Biochemist: The target is the transposase InsH N-terminal domain-containing protein from Cytophagales, possibly just one domain of it: MDPVVFFKLVLVGYLENITNDRRLLEHCAMRLDLLYFLGYELDEALPWHSTVSRTRQLYPATVFEQLFDRVFGLCVQQGLVAGL

The starting binder is an antibody Fv: VH: DVQLQESGPSLVKPSQTLSLTCSVTGDSISNNYWSWIRKFPGNRLEYMGYVFILGVINYNPSLKSRISITRDTSKNQYYLDLNSVTTEDTATYYCANLERGYWGQGTLVTVSA VL: DIVLTQSPATLSVTPGNSVSLSCRASQSISSYLHWYQQKSHESPRLLIKAASTRASGIPSRFSGSGSGTDFTLSINSVETEDFGMYFCQQSYALPLTFGGGTKLEIK

This is the structural model for those sequences.
């Protein structure tokens, strides 16, 4: 699975507190902004939840918290969170 | 096709720093996680650490005070430094992408006086 | 650290016969278990990911099963190119760990 698409999916799940891969993909399929963010056309199929689940198992689970802390730190550095 | 290749000295003296380079072609090291693994005589494999997206790092606690992993995304290379080596650090060193199952050919590093 | 115990240490097999290799984890790792083959003087080759999914280009004679603590790699009708070392690896927790390996040899 494309790592960029995978990490964008994991990020969406983290930000929107969706912990089930099936629900995550159903949610993204209903959102035009998320399809654009993931790089999908309206008529293009998202990955199956089993593909996402198998890909997730190849990454250390705790690495995602570290990644998201890094992303938020970058947002602060660029002024997206004023006064921090 | 993705290729990983380790380079560096094959002989290092005790107490010195072992330094290796992994050169990656066919994929970007800015994406995914990229690891160093070593295989000791007797076929024991040990995870050493990785560099991840945005420069996020993890080290095996057994090596934490001695290990450094860095990267240069413009060269598509990542690096291993292992300080204060002993003969117990004699091993074949691999760079690898464990998510994709891509491994370099391995480089034998002998630590000997 | 999560310990992966592989058994047997050495497995002798006549080509054409089928074998099973065992990997046991010291705690539940769900399906975060991967299998590698390493032949003499070669790099490890990913065979099975996430307990049961064959990696790209891996022949169908290789299959994986299990979850939790007990995992099996099965090779139906072993071929001469299959001889070598087999390792399991877990990605459930850091540090990542490997099993001690099983040597598959001709006999």
């Amino acid at each position: 699975m494309d790592p960029v698409v995978f990490f964008k999916l994991v990020l969406v799940g983290y930000l929107e507190n969706i912990t089930n891969d099936r629900r995550l993909l159903e949610h993204c399929a209903m959102r035009l902004d998320l399809l654009y963010f993931l790089g999908y056309e309206l008529d293009e199929a998202l990955p199956w939840h089993s593909t996402v689940s198998r890909t997730r198992q190849l990454y250390p689970a705790t690495v995602f918290e570290q990644l998201f802390d890094r992303v938020f730190g970058l947002c602060v550095q660029q002024g997206l969170v004023a006064g921090l | 096709d993705v290729q990983l290749q380790e380079s560096g000295p094959s002989l290092v003296k005790p107490s010195q720093t072992l330094s290796l380079t992994c050169s990656v072609t066919g994929d970007s090291i800015s994406n995914n996680y990229w690891s160093w693994i070593r295989k000791f005589p007797g076929n024991r494999l040990e995870y050493m650490g990785y560099v991840f997206i945005l420069g996020v790092i993890n080290y095996n606690p057994s090596l934490k005070s001695r290990i450094s992993i860095t990267r240069d995304t413009s060269k598509n290379q990542y690096y291993l430094d292992l300080n204060s080596v002993t003969t117990e650090d004699t091993a074949t060193y691999y760079c690898a992408n464990l998510e994709r199952g891509y491994w370099g050919q391995g480089t034998l590093v002998t630590v000997s006086a | 650290d999560i310990v992966l115990t592989q058994s047997p240490a050495t497995l002798s097999v006549t080509p054409g016969n089928s074998v099973s290799l065992s990997c046991r984890a010291s705690q539940s790792i769900s399906s975060y278990l991967h299998w590698y083959q390493q032949k003499s003087h070669e790099s490890p080759r990913l065979l099975i990911k996430a307990a049961s999914t064959r990696a790209s280009g891996i022949p169908s004679r290789f299959s994986g099963s299990g979850s939790g603590t007990d995992f099996t790699l099965s090779i139906n009708s072993v071929e001469t190119e299959d001889f070598g070392m087999y390792f399991c690896q877990q990605s459930y927790a850091l540090p990542l760990t490997f099993g001690g390996g099983t040597k598959l040899e001709i006999k």

What does the site look like?

Structural biologist: It is mostly helical, spanning target residues R54 to R70, with Y59 and P60 in a loop and the N-terminal stretch alongside. Numbering is sequential along each chain; antibody residues are marked heavy or light, and the rest are the target's. Every structure and binding verdict here is a prediction from a modeled interface, not a measurement.

Biochemist: Heavy V56, in CDR-H2, lies against Q66 and R70. Does heavy V56→D bind more tightly or more loosely?

Structural biologist: More tightly, by prediction, so it becomes the current lead. Aspartate keeps Q66 and forms a salt bridge with R70, a charge pairing that probably outweighs some lost packing nearby.

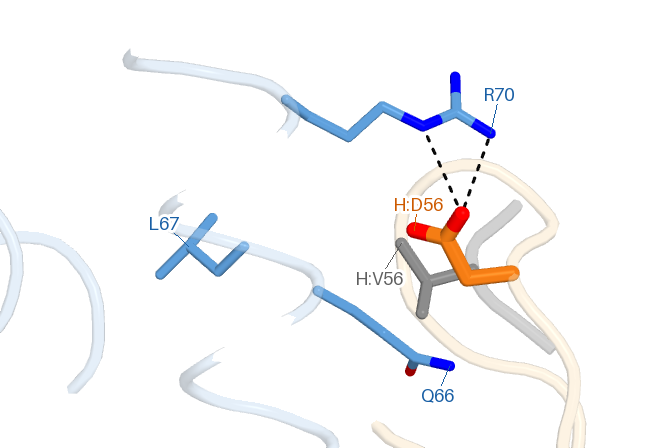
Heavy V56→D near Q66 and R70, with the old side chain gray, the new one orange and target residues blue. These views use one predicted model apiece and draw its polar contacts as dashes; a bond that most other predictions lack is treated as absent in the text.

Biochemist: Imagine light T53→W in CDR-L2, where threonine only grazes R54. How would affinity compare?

Structural biologist: Predicted affinity is higher, and the edit stays. Tryptophan rests against R54, its broad ring presumably suiting arginine's long chain and flat, charged tip.

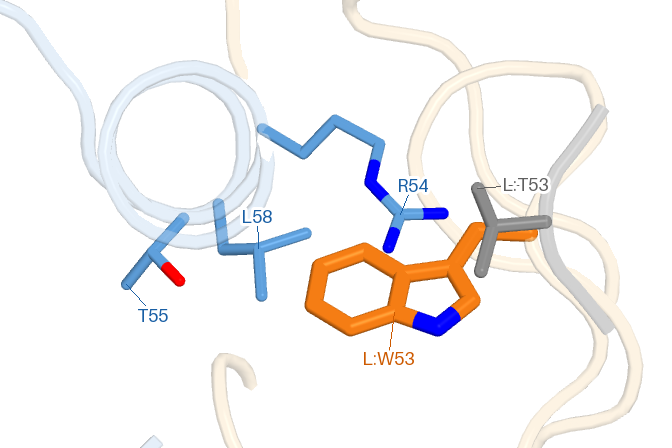
Light T53→W near R54, T55 and L58.

Biochemist: Heavy Y33, in CDR-H1, hydrogen-bonds to the L58 backbone and contacts Y59, P60 and V63. Is heavy Y33→L tolerated?

Structural biologist: No, modeled affinity drops. Leucine retains Y59 and V63 but loses P60 and the hydrogen bond. A branched chain may fit this surface less well than a ring.

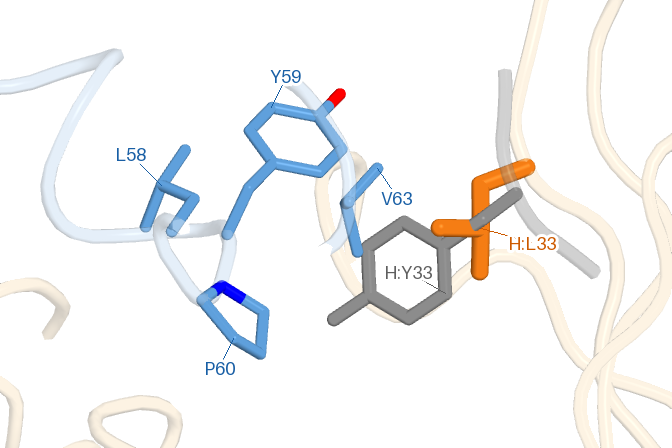
Heavy Y33→L near L58, Y59, P60 and V63.

Biochemist: Light H34, in CDR-L1, touches L58. Would ordering light H34→T give me a better binder?

Structural biologist: No, a worse one is predicted. Threonine seems too short to reach the target, and heavy R100 also loses its hydrogen bond to the M1 backbone.

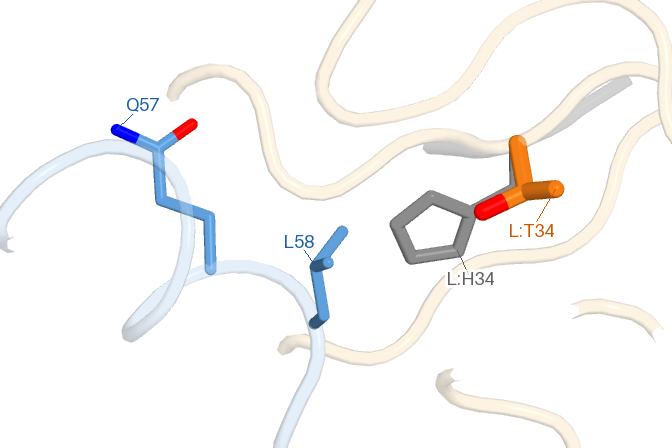
Light H34→T near Q57 and L58.

Biochemist: Heavy F52, in CDR-H2, nestles against F7, V63 and L67. Does heavy F52→H at least match the current lead?

Structural biologist: It is predicted to fall far short, with no reliable placement on the target. A smaller, polar ring probably suits that hydrophobic patch poorly.

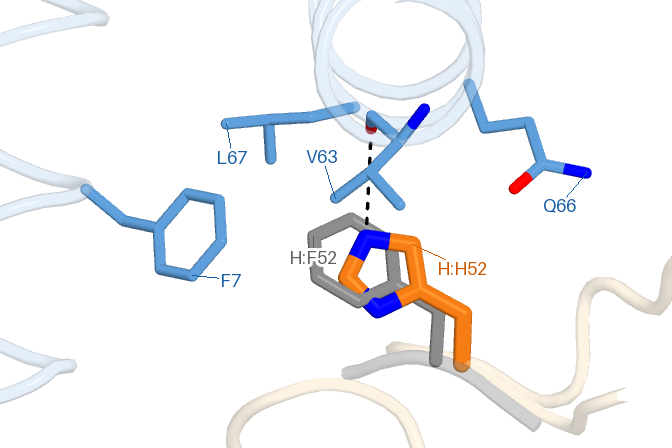
Heavy F52→H near F7, V63 and L67.

Biochemist: Heavy Y33 sits by Y59 and P60, while light S31 brushes Q57. After heavy Y33→R + light S31→V, how is binding?

Structural biologist: Probably much weaker than before; the model finds no convincing complex. Putting a charge against largely nonpolar residues is a plausible cause, but the edits can't be separated.

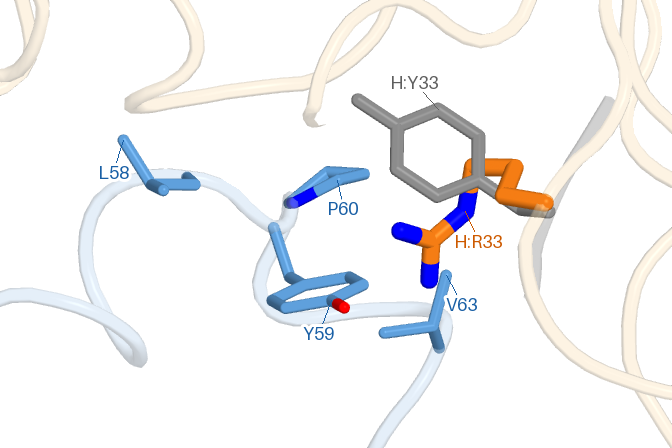
Heavy Y33→R near L58, Y59 and P60, laid onto the current lead's pose.

Biochemist: Framework residue light K49 contacts L58, and light L94 in CDR-L3 covers P60 and T62. Is light K49→L + light L94→K tighter or looser?

Structural biologist: Far looser in the prediction, and its orientation is uncertain. Lysine may be unwelcome against the proline, though the framework edit could also be responsible.

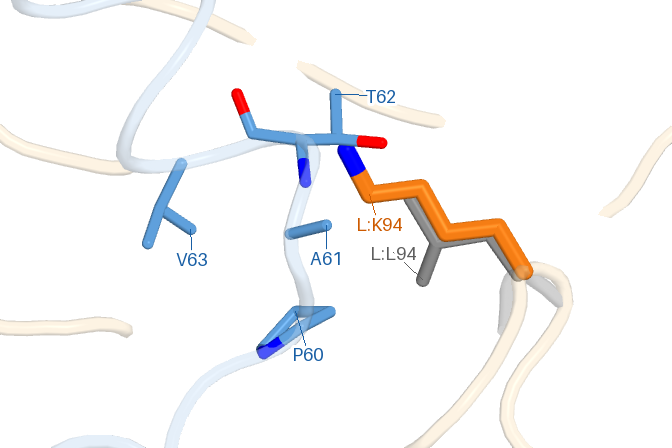
Light L94→K near P60 and T62, laid onto the current lead's pose.

Biochemist: Heavy N32 touches P3 and hydrogen-bonds to Y59; heavy Y50 touches V63 and hydrogen-bonds to Q66. What affinity would heavy N32→Q + heavy Y50→A have?

Structural biologist: Much lower, as computed, with no dependable docking. Alanine removes a whole ring and glutamine shifts the amide outward; either could disrupt the fit.

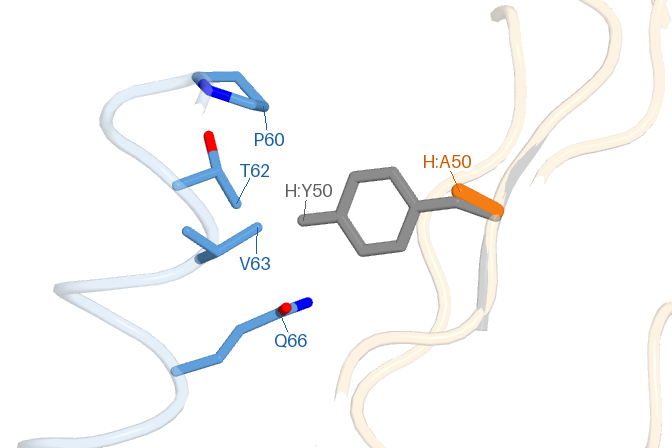
Heavy Y50→A near V63 and Q66, laid onto the current lead's pose.

Biochemist: Heavy D56 pairs with R70, and the heavy I57 backbone hydrogen-bonds to Q66. Is heavy D56→V + heavy I57→T tolerated?

Structural biologist: No, predicted affinity is lost. Threonine preserves the backbone bond, but valine touches only Q66. Losing the salt bridge is the likelier cause, since valine was also less favored on its own.

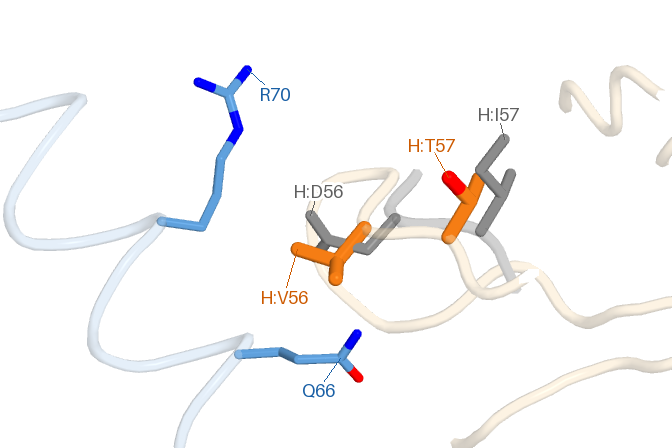
Heavy D56→V + heavy I57→T near Q66 and R70.

Biochemist: Given that backbone bond to Q66, would heavy I57→D alone be a better order?

Structural biologist: No, expect a worse binder. The position disengages, and heavy D56 loses R70. Adjacent negative charges may repel and unsettle the loop.

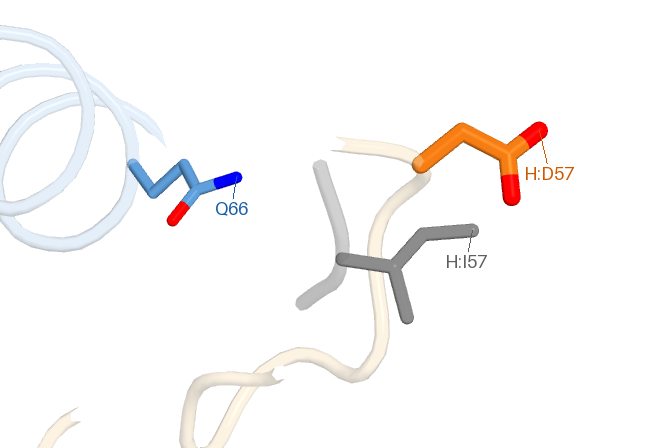
Heavy I57→D near Q66.

Biochemist: Heavy N32 meets P3 and Y59, while light L96 skims P60. Does heavy N32→Q + light L96→I measure up to the current lead?

Structural biologist: It misses by a long way in the model. Glutamine keeps P3 but loses Y59, isoleucine makes no lasting contact, and heavy Y33 loses P60. Both variants with this glutamine fare badly, suggesting it is too long, although neither isolates it.

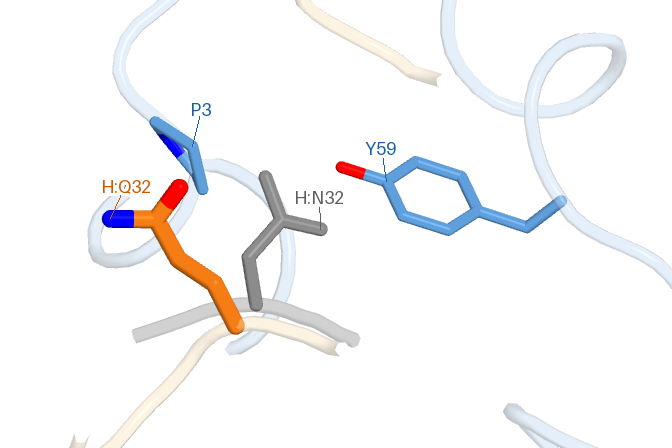
Heavy N32→Q near P3 and Y59.

Biochemist: In CDR-H3, heavy E99 touches L58 and hydrogen-bonds to Y59, and heavy R100 bonds to the M1 backbone. How is binding after heavy E99→S + heavy R100→E?

Structural biologist: Better than before, by prediction, and both edits join the current lead. Serine keeps the Y59 hydrogen bond, while glutamate only brushes M1 and P3. These contacts don't explain the gain or credit either edit.

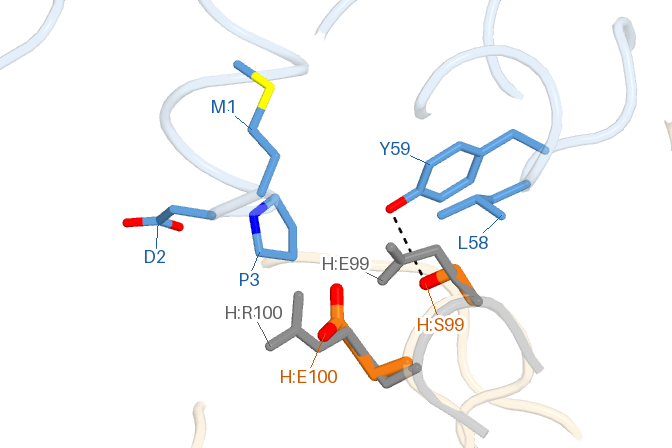
Heavy E99→S + heavy R100→E near M1, P3, L58 and Y59.

Biochemist: Light Y32, in CDR-L1, leans on Q57. Does light Y32→H tighten or loosen binding?

Structural biologist: Neither; predicted binding is about the same, so tyrosine stays. Histidine also leans on Q57, suggesting that either ring will do.

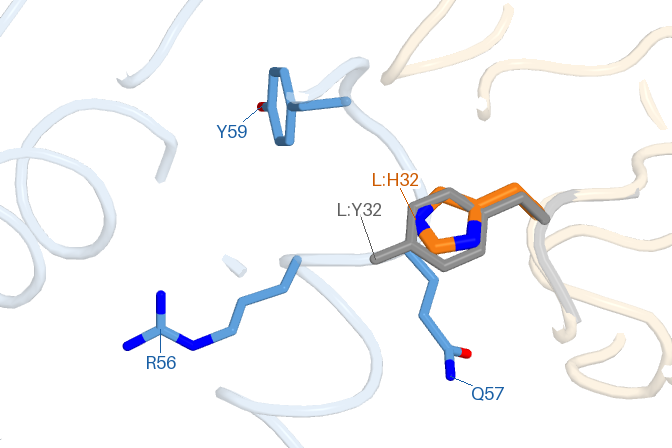
Light Y32→H near R56, Q57 and Y59.

Biochemist: Light S91, in CDR-L3, hydrogen-bonds to the Q57 backbone. How would light S91→R compare?

Structural biologist: Its modeled affinity is far lower. Arginine bonds to the L58 backbone instead, and heavy N32 loses its bond to Y59. The bulk probably disturbs the fit.

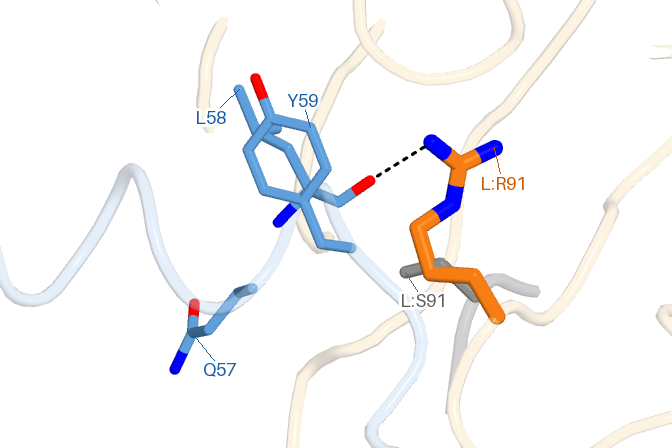
Light S91→R near Q57, L58 and Y59.

Biochemist: Heavy N32 meets P3 and Y59; light L94 covers P60 and T62. Is heavy N32→D + light L94→I tolerated?

Structural biologist: Yes, predicted affinity even improves, and both are kept. Each preserves its contacts, including the Y59 hydrogen bond, and heavy Y50 gains a bond to T62. These similarly sized replacements may refine the fit, but neither earns the credit alone.

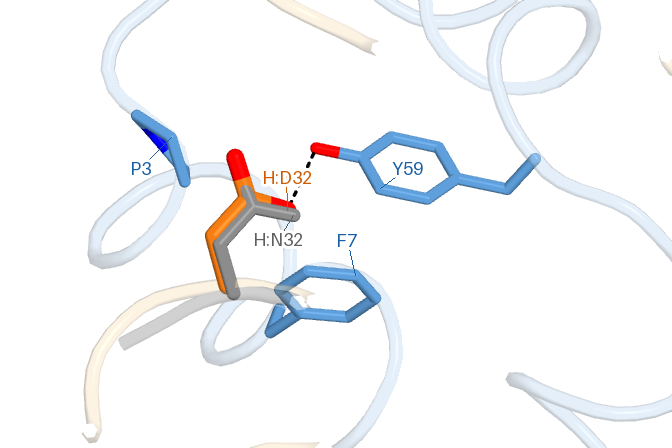
Heavy N32→D near P3, F7 and Y59.

Biochemist: Light W53 rests on R54. Would light W53→P give me a better binder?

Structural biologist: No, it is computed to be worse. Proline still touches R54 but, like threonine, presumably offers less surface than tryptophan.

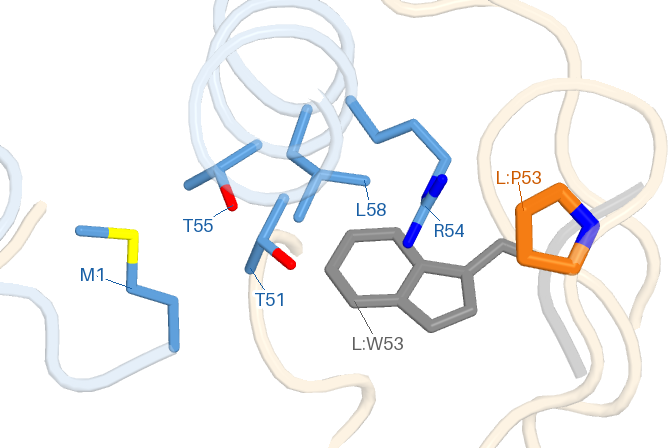
Light W53→P near R54, T55 and L58.

Biochemist: Heavy Y33 bonds to the L58 backbone and touches Y59, P60 and V63; heavy D56 pairs with R70. Does heavy Y33→F + heavy D56→S hold level with the current lead?

Structural biologist: Yes, it roughly matches in the prediction, so the current lead stands. Phenylalanine keeps only Y59, and serine only Q66. New contacts from heavy L54 to L74 and heavy S99 to L58 may compensate. Neither the hydroxyl nor the salt bridge appears indispensable.

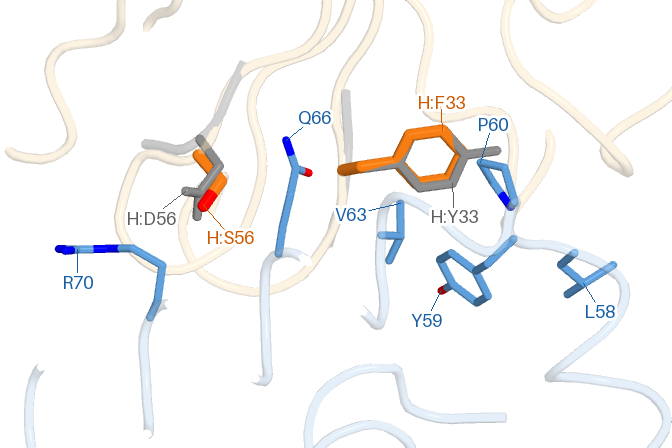
Heavy Y33→F + heavy D56→S near L58, Y59, Q66 and R70.

Biochemist: Heavy Y33 and light I94 both contact P60. After heavy Y33→L + light I94→N, how is binding?

Structural biologist: Probably weaker than before. Leucine again loses P60 and the backbone bond, while asparagine barely reaches P60 and T62. Leucine was already unfavorable alone, so asparagine's share is unclear.

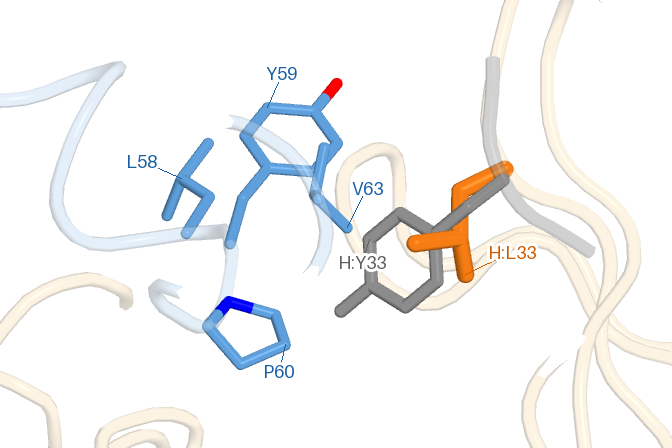
Heavy Y33→L near L58, Y59, P60 and V63.

Biochemist: Which design comes out best overall?

Structural biologist: The one with heavy N32→D + heavy V56→D + heavy E99→S + heavy R100→E + light T53→W + light L94→I. It is predicted to bind far better than the start, with a confidently modeled interface: VH: DVQLQESGPSLVKPSQTLSLTCSVTGDSISNDYWSWIRKFPGNRLEYMGYVFILGDINYNPSLKSRISITRDTSKNQYYLDLNSVTTEDTATYYCANLSEGYWGQGTLVTVSA VL: DIVLTQSPATLSVTPGNSVSLSCRASQSISSYLHWYQQKSHESPRLLIKAASWRASGIPSRFSGSGSGTDFTLSINSVETEDFGMYFCQQSYAIPLTFGGGTKLEIK

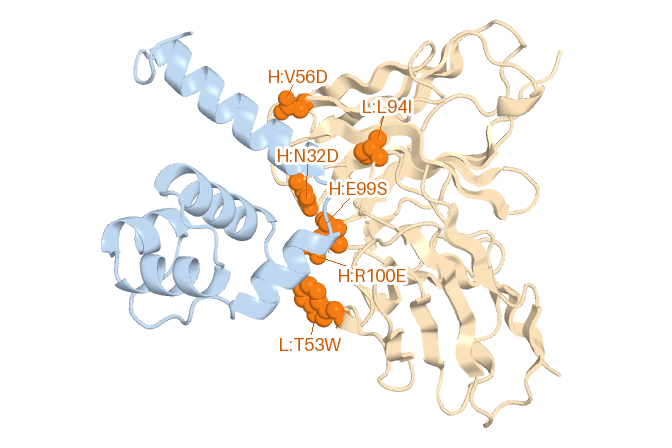
The final complex, with the target pale blue, the binder pale orange and side chains that differ from the start as orange spheres.

Biochemist: So what does this target want from a binder?

Structural biologist: The predictions favor rings at several places: phenylalanine at heavy 52 against F7, V63 and L67, an aromatic at heavy 33 beside Y59, and tryptophan at light 53 on R54. Heavy Y50 bonds to T62 and Q66, and light H34 reaches L58. Short polar side chains suit heavy 32 and heavy 99 at Y59, and light 91 at the Q57 backbone. Aspartate is preferred over valine at heavy 56, facing R70, and the best design has a branched hydrophobic residue at light 94 over P60.

They disfavor histidine at heavy 52, leucine at heavy 33, aspartate at heavy 57, arginine at light 91, and shrinking light 34 or light 53. Less certainly, because those edits come only in pairs, they argue against glutamine at heavy 32, alanine at heavy 50 and positive charges beside P60.